Scientist: Before any edits, how does the starting design sit on the target, the YubB ferredoxin-like domain-containing protein from Bacteroides sp. HPS0048? Here are the two chains.
Target sequence: MPNWCFTNYMFEGNKEEIKDLYDKLKSLEEMEKPLVENGFGTRWLGCVVSLFGGNWEEINCRGDFMNLELLDDNTIQLHTETAWGDMPEVWNFVLEKYESVIYYFYAEETGVCYYATNDSEGKYFPERFIVDQSEEGTEYFENETDLFAHIASVTGKSIKDQEEMKTAIELYNSKNEENDIYINEISFAS
Starting binder sequence: REFTPEERERIYQKYREEIKRMFDNAANAEGNPYDDPGPLTDEELDAFVDRRLPSALKSYPFRLPR

This is the structural model for those sequences.
Amino acid sequence: MPNWCFTNYMFEGNKEEIKDLYDKLKSLEEMEKPLVENGFGTRWLGCVVSLFGGNWEEINCRGDFMNLELLDDNTIQLHTETAWGDMPEVWNFVLEKYESVIYYFYAEETGVCYYATNDSEGKYFPERFIVDQSEEGTEYFENETDLFAHIASVTGKSIKDQEEMKTAIELYNSKNEENDIYINEISFAS
Amino acid sequence: REFTPEERERIYQKYREEIKRMFDNAANAEGNPYDDPGPLTDEELDAFVDRRLPSALKSYPFRLPR
């Protein structure tokens, strides 16, 4: 099984182009037969490439879009699940058809510790740190202050810098092997 | 935003349905070029969705899926 990358997208643009983009993506979901009839279904990213006049055989399309929503006149939200990374070639190709549409993303592929966003200003994806614990799940933090406060609460230690946090985590994990604390930092990608 | 337990369950089931459909389609695709695994068991599917739910919830729209 490949590593699957979960990616969140926010598309922004003028009203007319956002409506056109949304209507086109929605039309794929509503088709009786997929635009590309190879068994992957109507939401396969190859159908997206084909709809916009591209050749899916030339663009990495391994995955589906889902959870398509028109949030307002200027904003589309959707998610993708894709094999071995997010699929920027698909969306960059789609956006070549528009003058005003850009996207912000947050991509997460935990199997290879890949956590990335292009949203440097934090408009939609302001989180920068991820804390995983097997019994508690995943939590997201925007900055070190909030991260340190959370780790201090979990470990019972006072934490003022990264070295104190690492020490507290190492001690905590030595006694709590079933609920180890793992921290990842979200990187910037374009 | 915080979701009630009922709202979380609806989001979970909606996402679960979409993931299941994706893997079921891949298993039945003629000449599957990716050699993807077959359909997920319910346990595998739930584990897959559980891992993604925190990220999905933070970017999910502020209204429940229909």

Colleague: The binder is a 66-residue minibinder with two helices joined by a loop, and all three parts touch the target. On helix 1, the binder's Y15, I19, M22 and F23 lie over the target's W4, F6, M66 and E81. The loop, with the binder's P33 and Y34, covers the target's F40. On helix 2, the binder's R52 and K58 form salt bridges with the target's E81 and E127. Nothing discussed here has been made or tested in a lab; the structures and the binding effects are all predictions.

Scientist: Give me a call on E18→D plus N25→K, both on helix 1: keep, cut, or indifferent?

Colleague: Cut; binding is predicted to worsen. The binder's E18 packs on the target's M66, and its side chain hydrogen-bonds to the backbone of the target's N67. D18 keeps the packing and gains a salt bridge with the target's R43, but loses the N67 bond. N25 bonds to the backbone of the target's F40 and packs there; K25 packs on the target's G41 instead. Losing both backbone bonds may outweigh the new salt bridge, though the pair can't be separated. The parent sequence stays as it was.

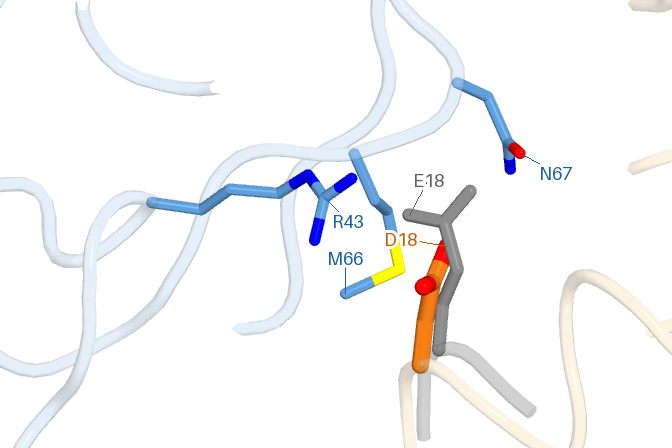
Close-up of E18→D, with the old side chain gray, the new one orange, and the target's R43, M66 and N67 blue. These views use one predicted model apiece and draw its polar contacts as dashes; the discussion ignores those that don't recur across predictions.

Scientist: Next, S55→M plus K58→Y on helix 2. Is that variant a stronger or weaker binder than the parent sequence?

Colleague: Neither; it is predicted to be about on par. The binder's S55 packs on the target's F6 and hydrogen-bonds to its N8. M55 gives up that bond but packs on the target's F6, Y106, F125 and Y140. K58 makes a salt bridge with the target's E127, which Y58 can't, though Y58 still packs on E127 and Y140. Plausibly, the added nonpolar packing offsets the lost polar contacts. The substitutions aren't carried forward.

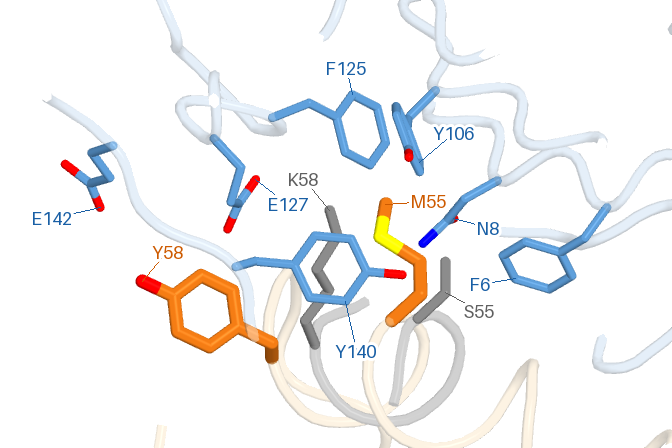
Close-up of S55→M and K58→Y with the target's F6, N8, Y106, F125, E127, Y140 and E142.

Scientist: Does P37→F in the loop plus A56→V on helix 2 disrupt the binder's association with the target?

Colleague: No, association is predicted to be promoted, so both substitutions join the parent sequence. The binder's P37 packs on the target's M1, while F37 packs on the target's W4. V56 stays on the target's F6, where A56 was. Nearby, the binder's S55 trades its bond to the target's N8 for bonds to E108 and Y140, while D36 loses its salt bridge with the target's R62. Larger nonpolar side chains on nonpolar target residues are a likely reason, but the two edits share the credit.

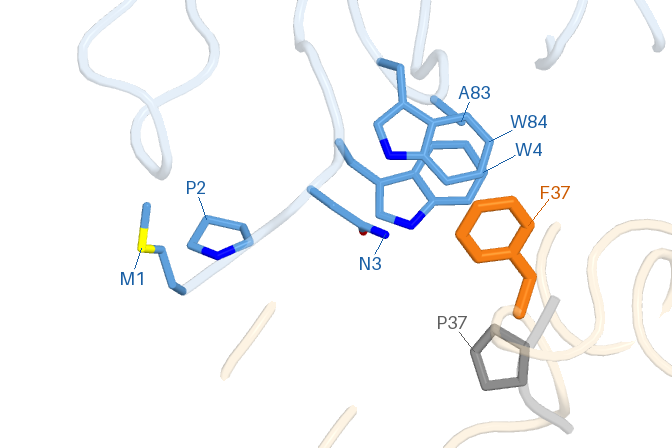
Close-up of P37→F with the target's M1, P2, N3, W4, A83 and W84.

Scientist: Is binding to the target worse or better with E18→A plus A26→G, both on helix 1?

Colleague: Worse, by prediction. In the current parent sequence, the binder's E18 forms a salt bridge with the target's R43 and packs on M66; A18 keeps only the packing. A26 packs on the target's F40, and G26, with no side chain, hardly reaches it. Lost charge pairing and lost nonpolar surface could both contribute. The parent sequence is unchanged.

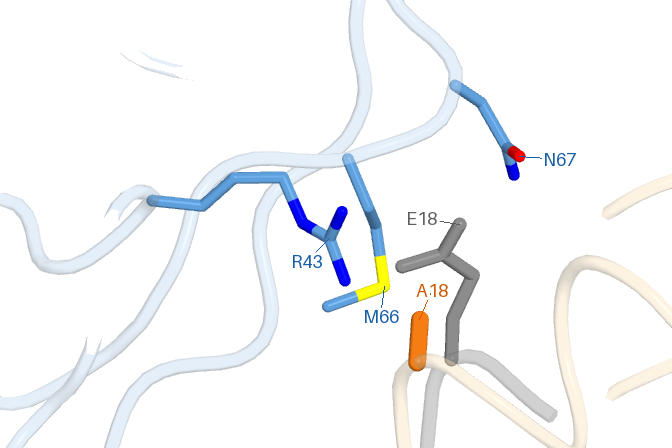
Close-up of E18→A with the target's R43, M66 and N67.

Scientist: Give me a call on E18→K plus M22→F on helix 1, with K58→R on helix 2: keep, cut, or indifferent?

Colleague: Cut; binding is predicted to be far worse. The model doesn't settle on a trustworthy placement for this variant, so there are no new contacts to read. In the parent sequence, the binder's E18 pairs with the target's R43, M22 packs on W4, D64 and E81, and K58 pairs with E127. K18 would put a positive charge near the positive R43, a possible source of trouble, but the three substitutions can't be untangled.

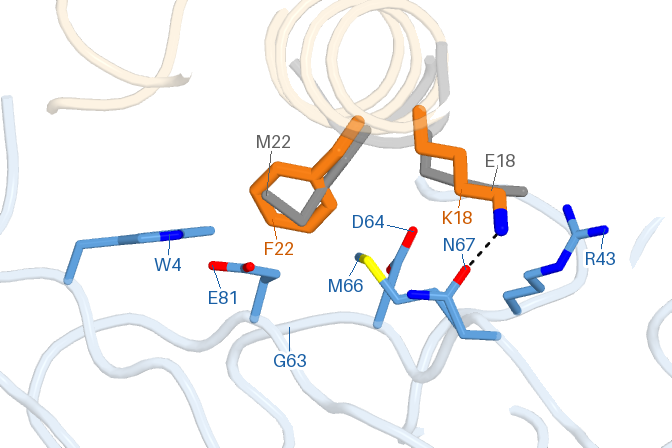
Close-up of M22→F and E18→K with the target's W4, R43, G63, D64, M66, N67 and E81.

Scientist: Now D36→I in the loop, with P61→R and F62→L on helix 2. Is the variant a stronger or weaker binder than the parent sequence?

Colleague: Stronger, by prediction, and all three are carried forward. None of the old side chains has a steady contact with the target. L62 now packs on the target's M10, Y124 and F125, whereas I36 only grazes W4 and R61 makes no steady contact. The binder's R63 also gains a bond to the backbone of the target's N67. The new nonpolar contact at 62 is the clearest visible gain, though no variant isolates it.

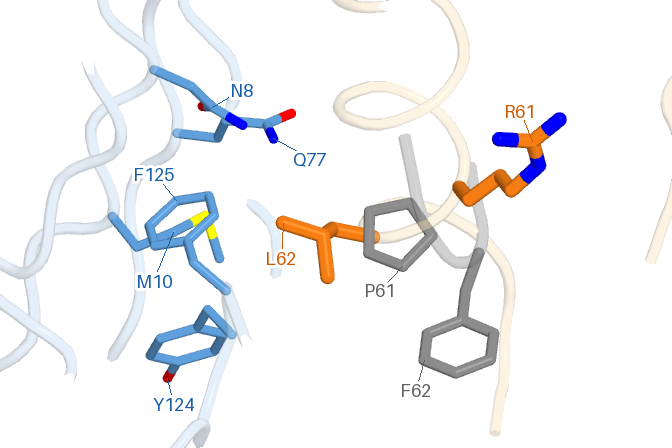
Close-up of F62→L and P61→R, with the old binder laid onto the new pose and the target's N8, M10, Q77, Y124 and F125 drawn.

Scientist: Does K14→R on helix 1 plus L62→M on helix 2 disrupt the binder's association with the target?

Colleague: No, association is predicted to be essentially unaffected. M62 packs on the same target residues as L62: M10, Y124 and F125. At 14, lysine and arginine alike make only slight contact with the target's N67. Both swaps preserve the character of the side chain, which fits the flat result. The parent sequence keeps K14 and L62.

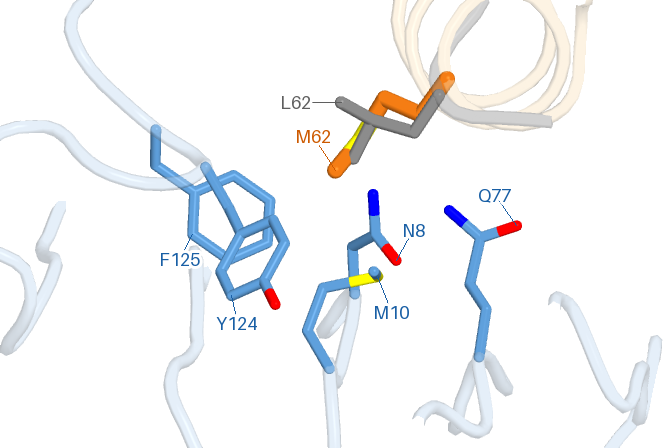
Close-up of L62→M with the target's N8, M10, Q77, Y124 and F125.

Scientist: Is binding worse or better with N28→L at the end of helix 1, Y34→L in the loop and K58→V on helix 2?

Colleague: Worse, by prediction, and the parent sequence stands. The binder's Y34 packs on the target's F40 and R62; L34 shifts to A83 and W84. V58 packs on the target's Y140 but loses the salt bridge with E127, since valine has no charge. L28 adds only a faint touch on the target's G39. The lost charge pair is a reasonable suspect, but not a proven one, because three positions changed.

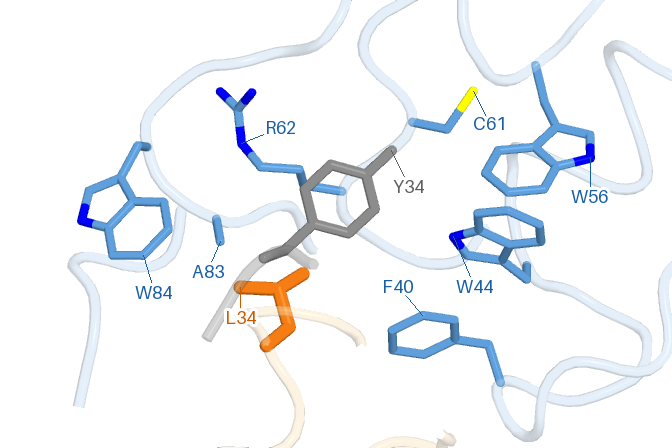
Close-up of Y34→L with the target's F40, W44, W56, C61, R62, A83 and W84.

Scientist: Give me a call on F23→I on helix 1 plus F48→Y on helix 2: keep, cut, or indifferent?

Colleague: Keep; binding is predicted to improve, and both enter the parent sequence. The binder's Y48 still packs on the target's W4, as F48 did, and adds a hydrogen bond to E81. I23 packs on the target's M1 rather than W4, and the binder's L40 now reaches M1 as well. A tyrosine keeps the aromatic ring while offering a polar group to E81, which may help; the share due to I23 is unknown.

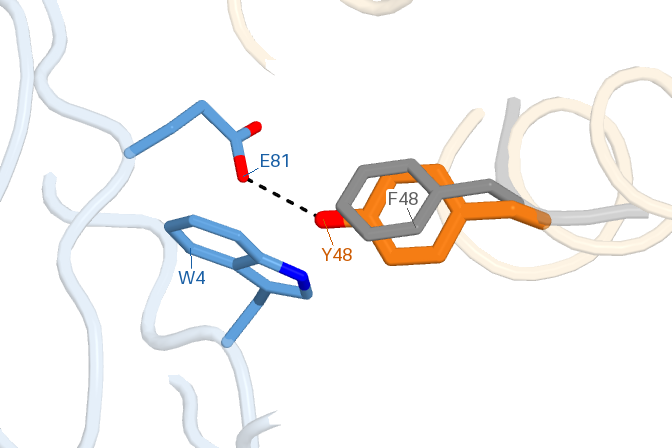
Close-up of F48→Y with the target's W4 and E81.

Scientist: Is the variant with I23→S on helix 1 and R63→L on helix 2 a stronger or weaker binder than the parent sequence?

Colleague: Much weaker, by prediction, so neither is kept. The binder's R63 forms a salt bridge with the target's E69, hydrogen-bonds to N67 and Q77, and packs on E69, L71 and Q77. L63 keeps only the packing on L71. S23 loses the target's M1 and just brushes W4. Leucine can't replace arginine's charge or hydrogen bonds, a likely part of the large drop, alongside the smaller, polar serine.

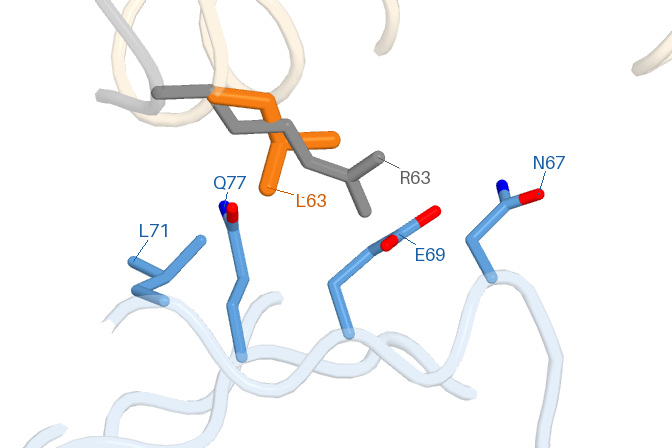
Close-up of R63→L with the target's N67, E69, L71 and Q77.

Scientist: Does K58→Q plus S59→R on helix 2, with R66→H at the tail, disrupt the binder's association with the target?

Colleague: Yes, association is predicted to be badly disrupted. Q58 swaps the salt bridge with the target's E127 for a hydrogen bond. R59 makes its own salt bridge with E127 and packs on the target's F6, N8, Y106 and F125. Yet the binder's Y60 loses the target's N67, and L62 loses M10. The bulk of R59 may disturb those neighbors, but the contacts don't fully explain so large a fall. The parent sequence is unchanged.

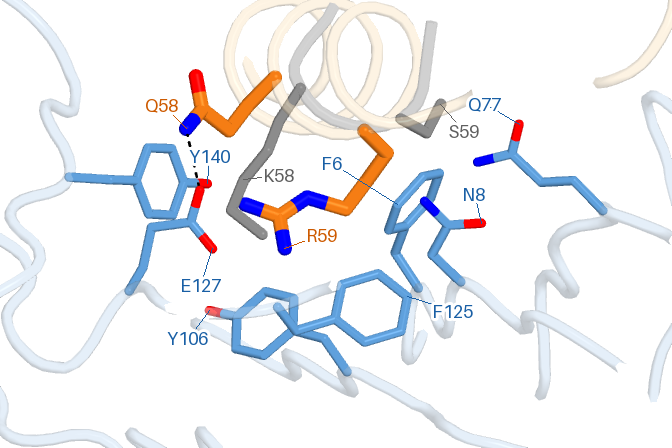
Close-up of S59→R and K58→Q with the target's F6, N8, Q77, Y106, F125, E127 and Y140.

Scientist: Is binding worse or better with R21→N on helix 1, R63→M on helix 2 and R66→S at the tail?

Colleague: Worse, by prediction; the parent sequence stays. M63 packs on the same target residues as R63, namely E69, L71 and Q77, but loses the salt bridge and every hydrogen bond. R21 sits near the target's R43, a like-charge pairing, and N21 removes it without visible benefit. S66 loses a faint contact with the target's K123 and Y124. The missing polar contacts at 63 are the likeliest reason.

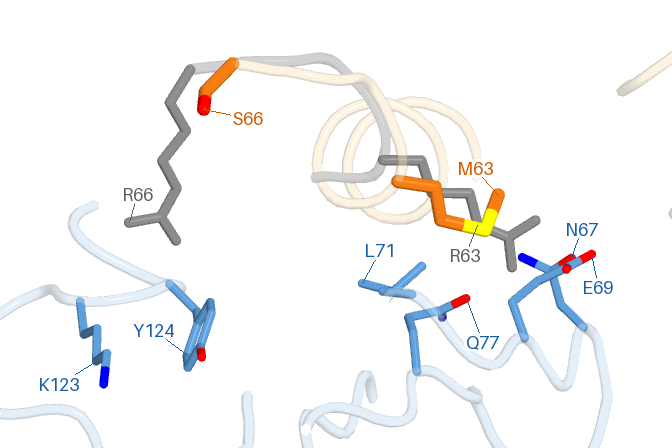
Close-up of R63→M and R66→S with the target's N67, E69, L71, Q77, K123 and Y124.

Scientist: Give me a call on P33→V in the loop plus R63→Q on helix 2: keep, cut, or indifferent?

Colleague: Cut; binding is predicted to worsen. Q63 keeps the packing and the hydrogen bonds to the side chains of the target's N67 and Q77, but loses the salt bridge with E69 and the bond to N67's backbone. V33 leaves the target's F40 and barely meets W84. Glutamine's lack of charge may matter here, though the loss at 33 could matter too. Neither substitution is carried forward.

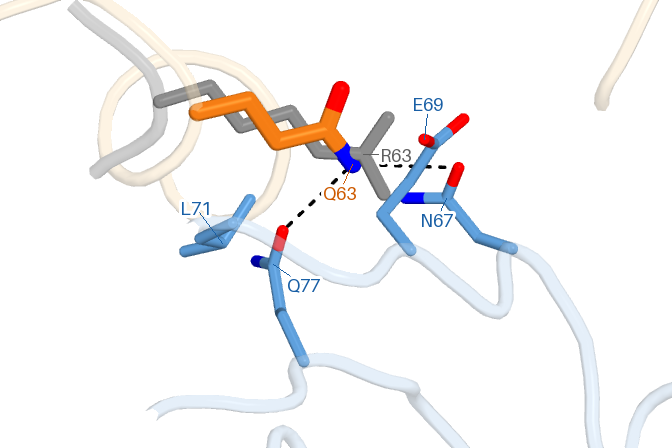
Close-up of R63→Q with the target's N67, E69, L71 and Q77.

Scientist: Now A26→Q on helix 1, L40→I in the loop and R66→E at the tail. Is the variant a stronger or weaker binder than the parent sequence?

Colleague: Weaker, by prediction, so the parent sequence holds. Q26 actually packs on more of the target, touching W4 as well as F40. I40, however, loses the target's M1, and E66 loses the slight contact with K123 and Y124. Those losses may outweigh the gain at 26, but the contacts don't settle which substitution is responsible.

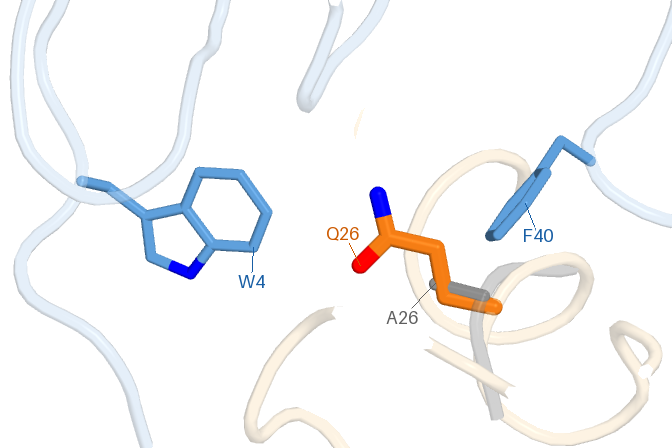
Close-up of A26→Q with the target's W4 and F40.

Scientist: Does E18→K plus I23→F, both on helix 1, disrupt the binder's association with the target?

Colleague: Yes, association is predicted to be strongly disrupted. Again the model gives no reliable placement, so the contacts can't explain the fall. In the parent sequence, the binder's E18 packs on the target's M66 and I23 on M1. Phenylalanine already sat at 23 in the starting design, so K18, with its positive charge near the target's R43, is the more natural suspect. That remains an inference, and the parent sequence is kept.

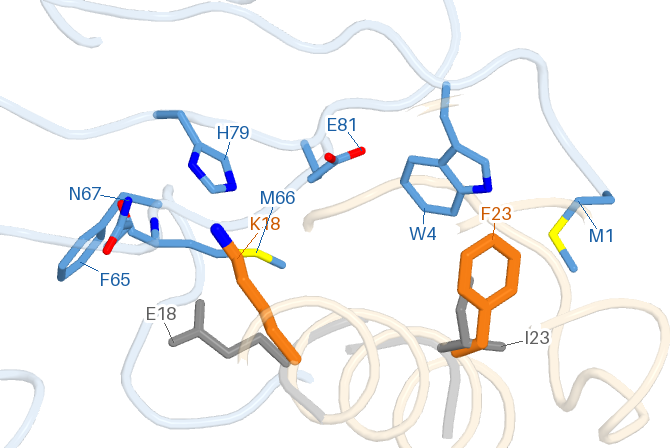
Close-up of E18→K and I23→F, with the variant laid onto the earlier design's pose and the target's M1, W4, F65, M66, N67, H79 and E81 drawn.

Scientist: Is binding worse or better with Y15→S on helix 1, E30→N in the loop and L62→M on helix 2?

Colleague: Worse, by prediction, and nothing is carried forward. The binder's Y15 packs on the target's H79 and E81 and hydrogen-bonds to E81; S15 has only a bond to N67. N30 keeps the backbone pairing with the target's N38 but loses the packing. M62 keeps Y124 but loses M10 and F125. Losing the large aromatic side chain at 15 is a plausible main cause, since L62→M looked neutral alongside K14→R.

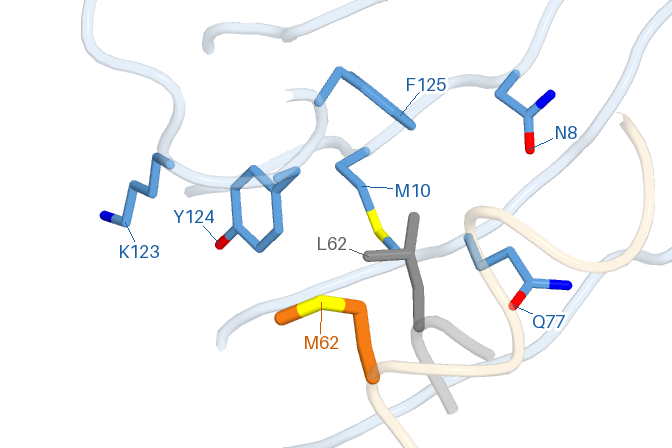
Close-up of L62→M with the target's N8, M10, Q77, K123, Y124 and F125.

Scientist: So which sequence is the overall best?

Colleague: It is the parent sequence left by F23→I plus F48→Y, which also carries P37→F, A56→V, D36→I, P61→R and F62→L. It is predicted to bind far better than the starting design.
Final binder sequence: REFTPEERERIYQKYREEIKRMIDNAANAEGNPYDIFGPLTDEELDAYVDRRLPSVLKSYRLRLPR

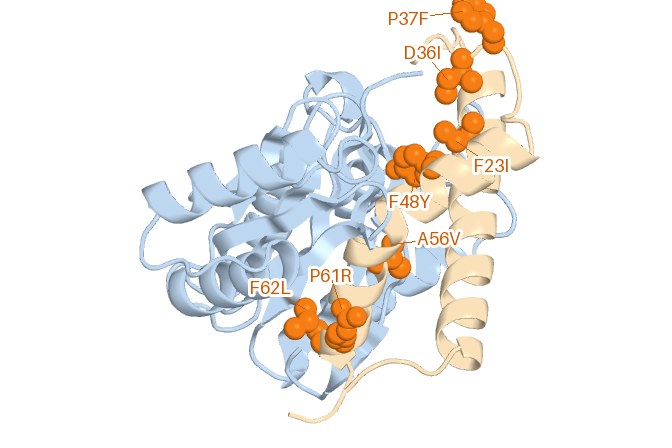
The whole final complex, with the target pale blue, the binder pale orange, and side chains that differ from the start shown as orange spheres.

Scientist: What does this target want from a binder?

Colleague: The predictions favor nonpolar side chains over its nonpolar surface, with charged or polar ones placed to meet its acidic residues.

For the nonpolar part, the binder's F37 and Y48 cover the target's W4, V56 covers F6, I23 and L40 reach M1, and L62 packs on M10, Y124 and F125. Methionine at 62 looks tolerable. Aromatic Y15 and Y48 also hydrogen-bond to the target's E81.

For the polar part, keep arginine at 63: leucine, methionine and glutamine all came with weaker predicted binding, and all lost the salt bridge with the target's E69. Lysine at 58 pairs with E127. Valine, glutamine and arginine there came with losses, but tyrosine alongside S55→M was neutral, so lysine is favored rather than essential.

Keep glutamate at 18. Aspartate, alanine and lysine all accompanied losses, and both lysine variants fell furthest, so avoid a positive charge near the target's R43. Around the target's F40, keep N25, A26, P33 and Y34; changes there never came with a gain.

The doubt is that every variant combined substitutions, so these are patterns across predictions, not proven effects of single residues.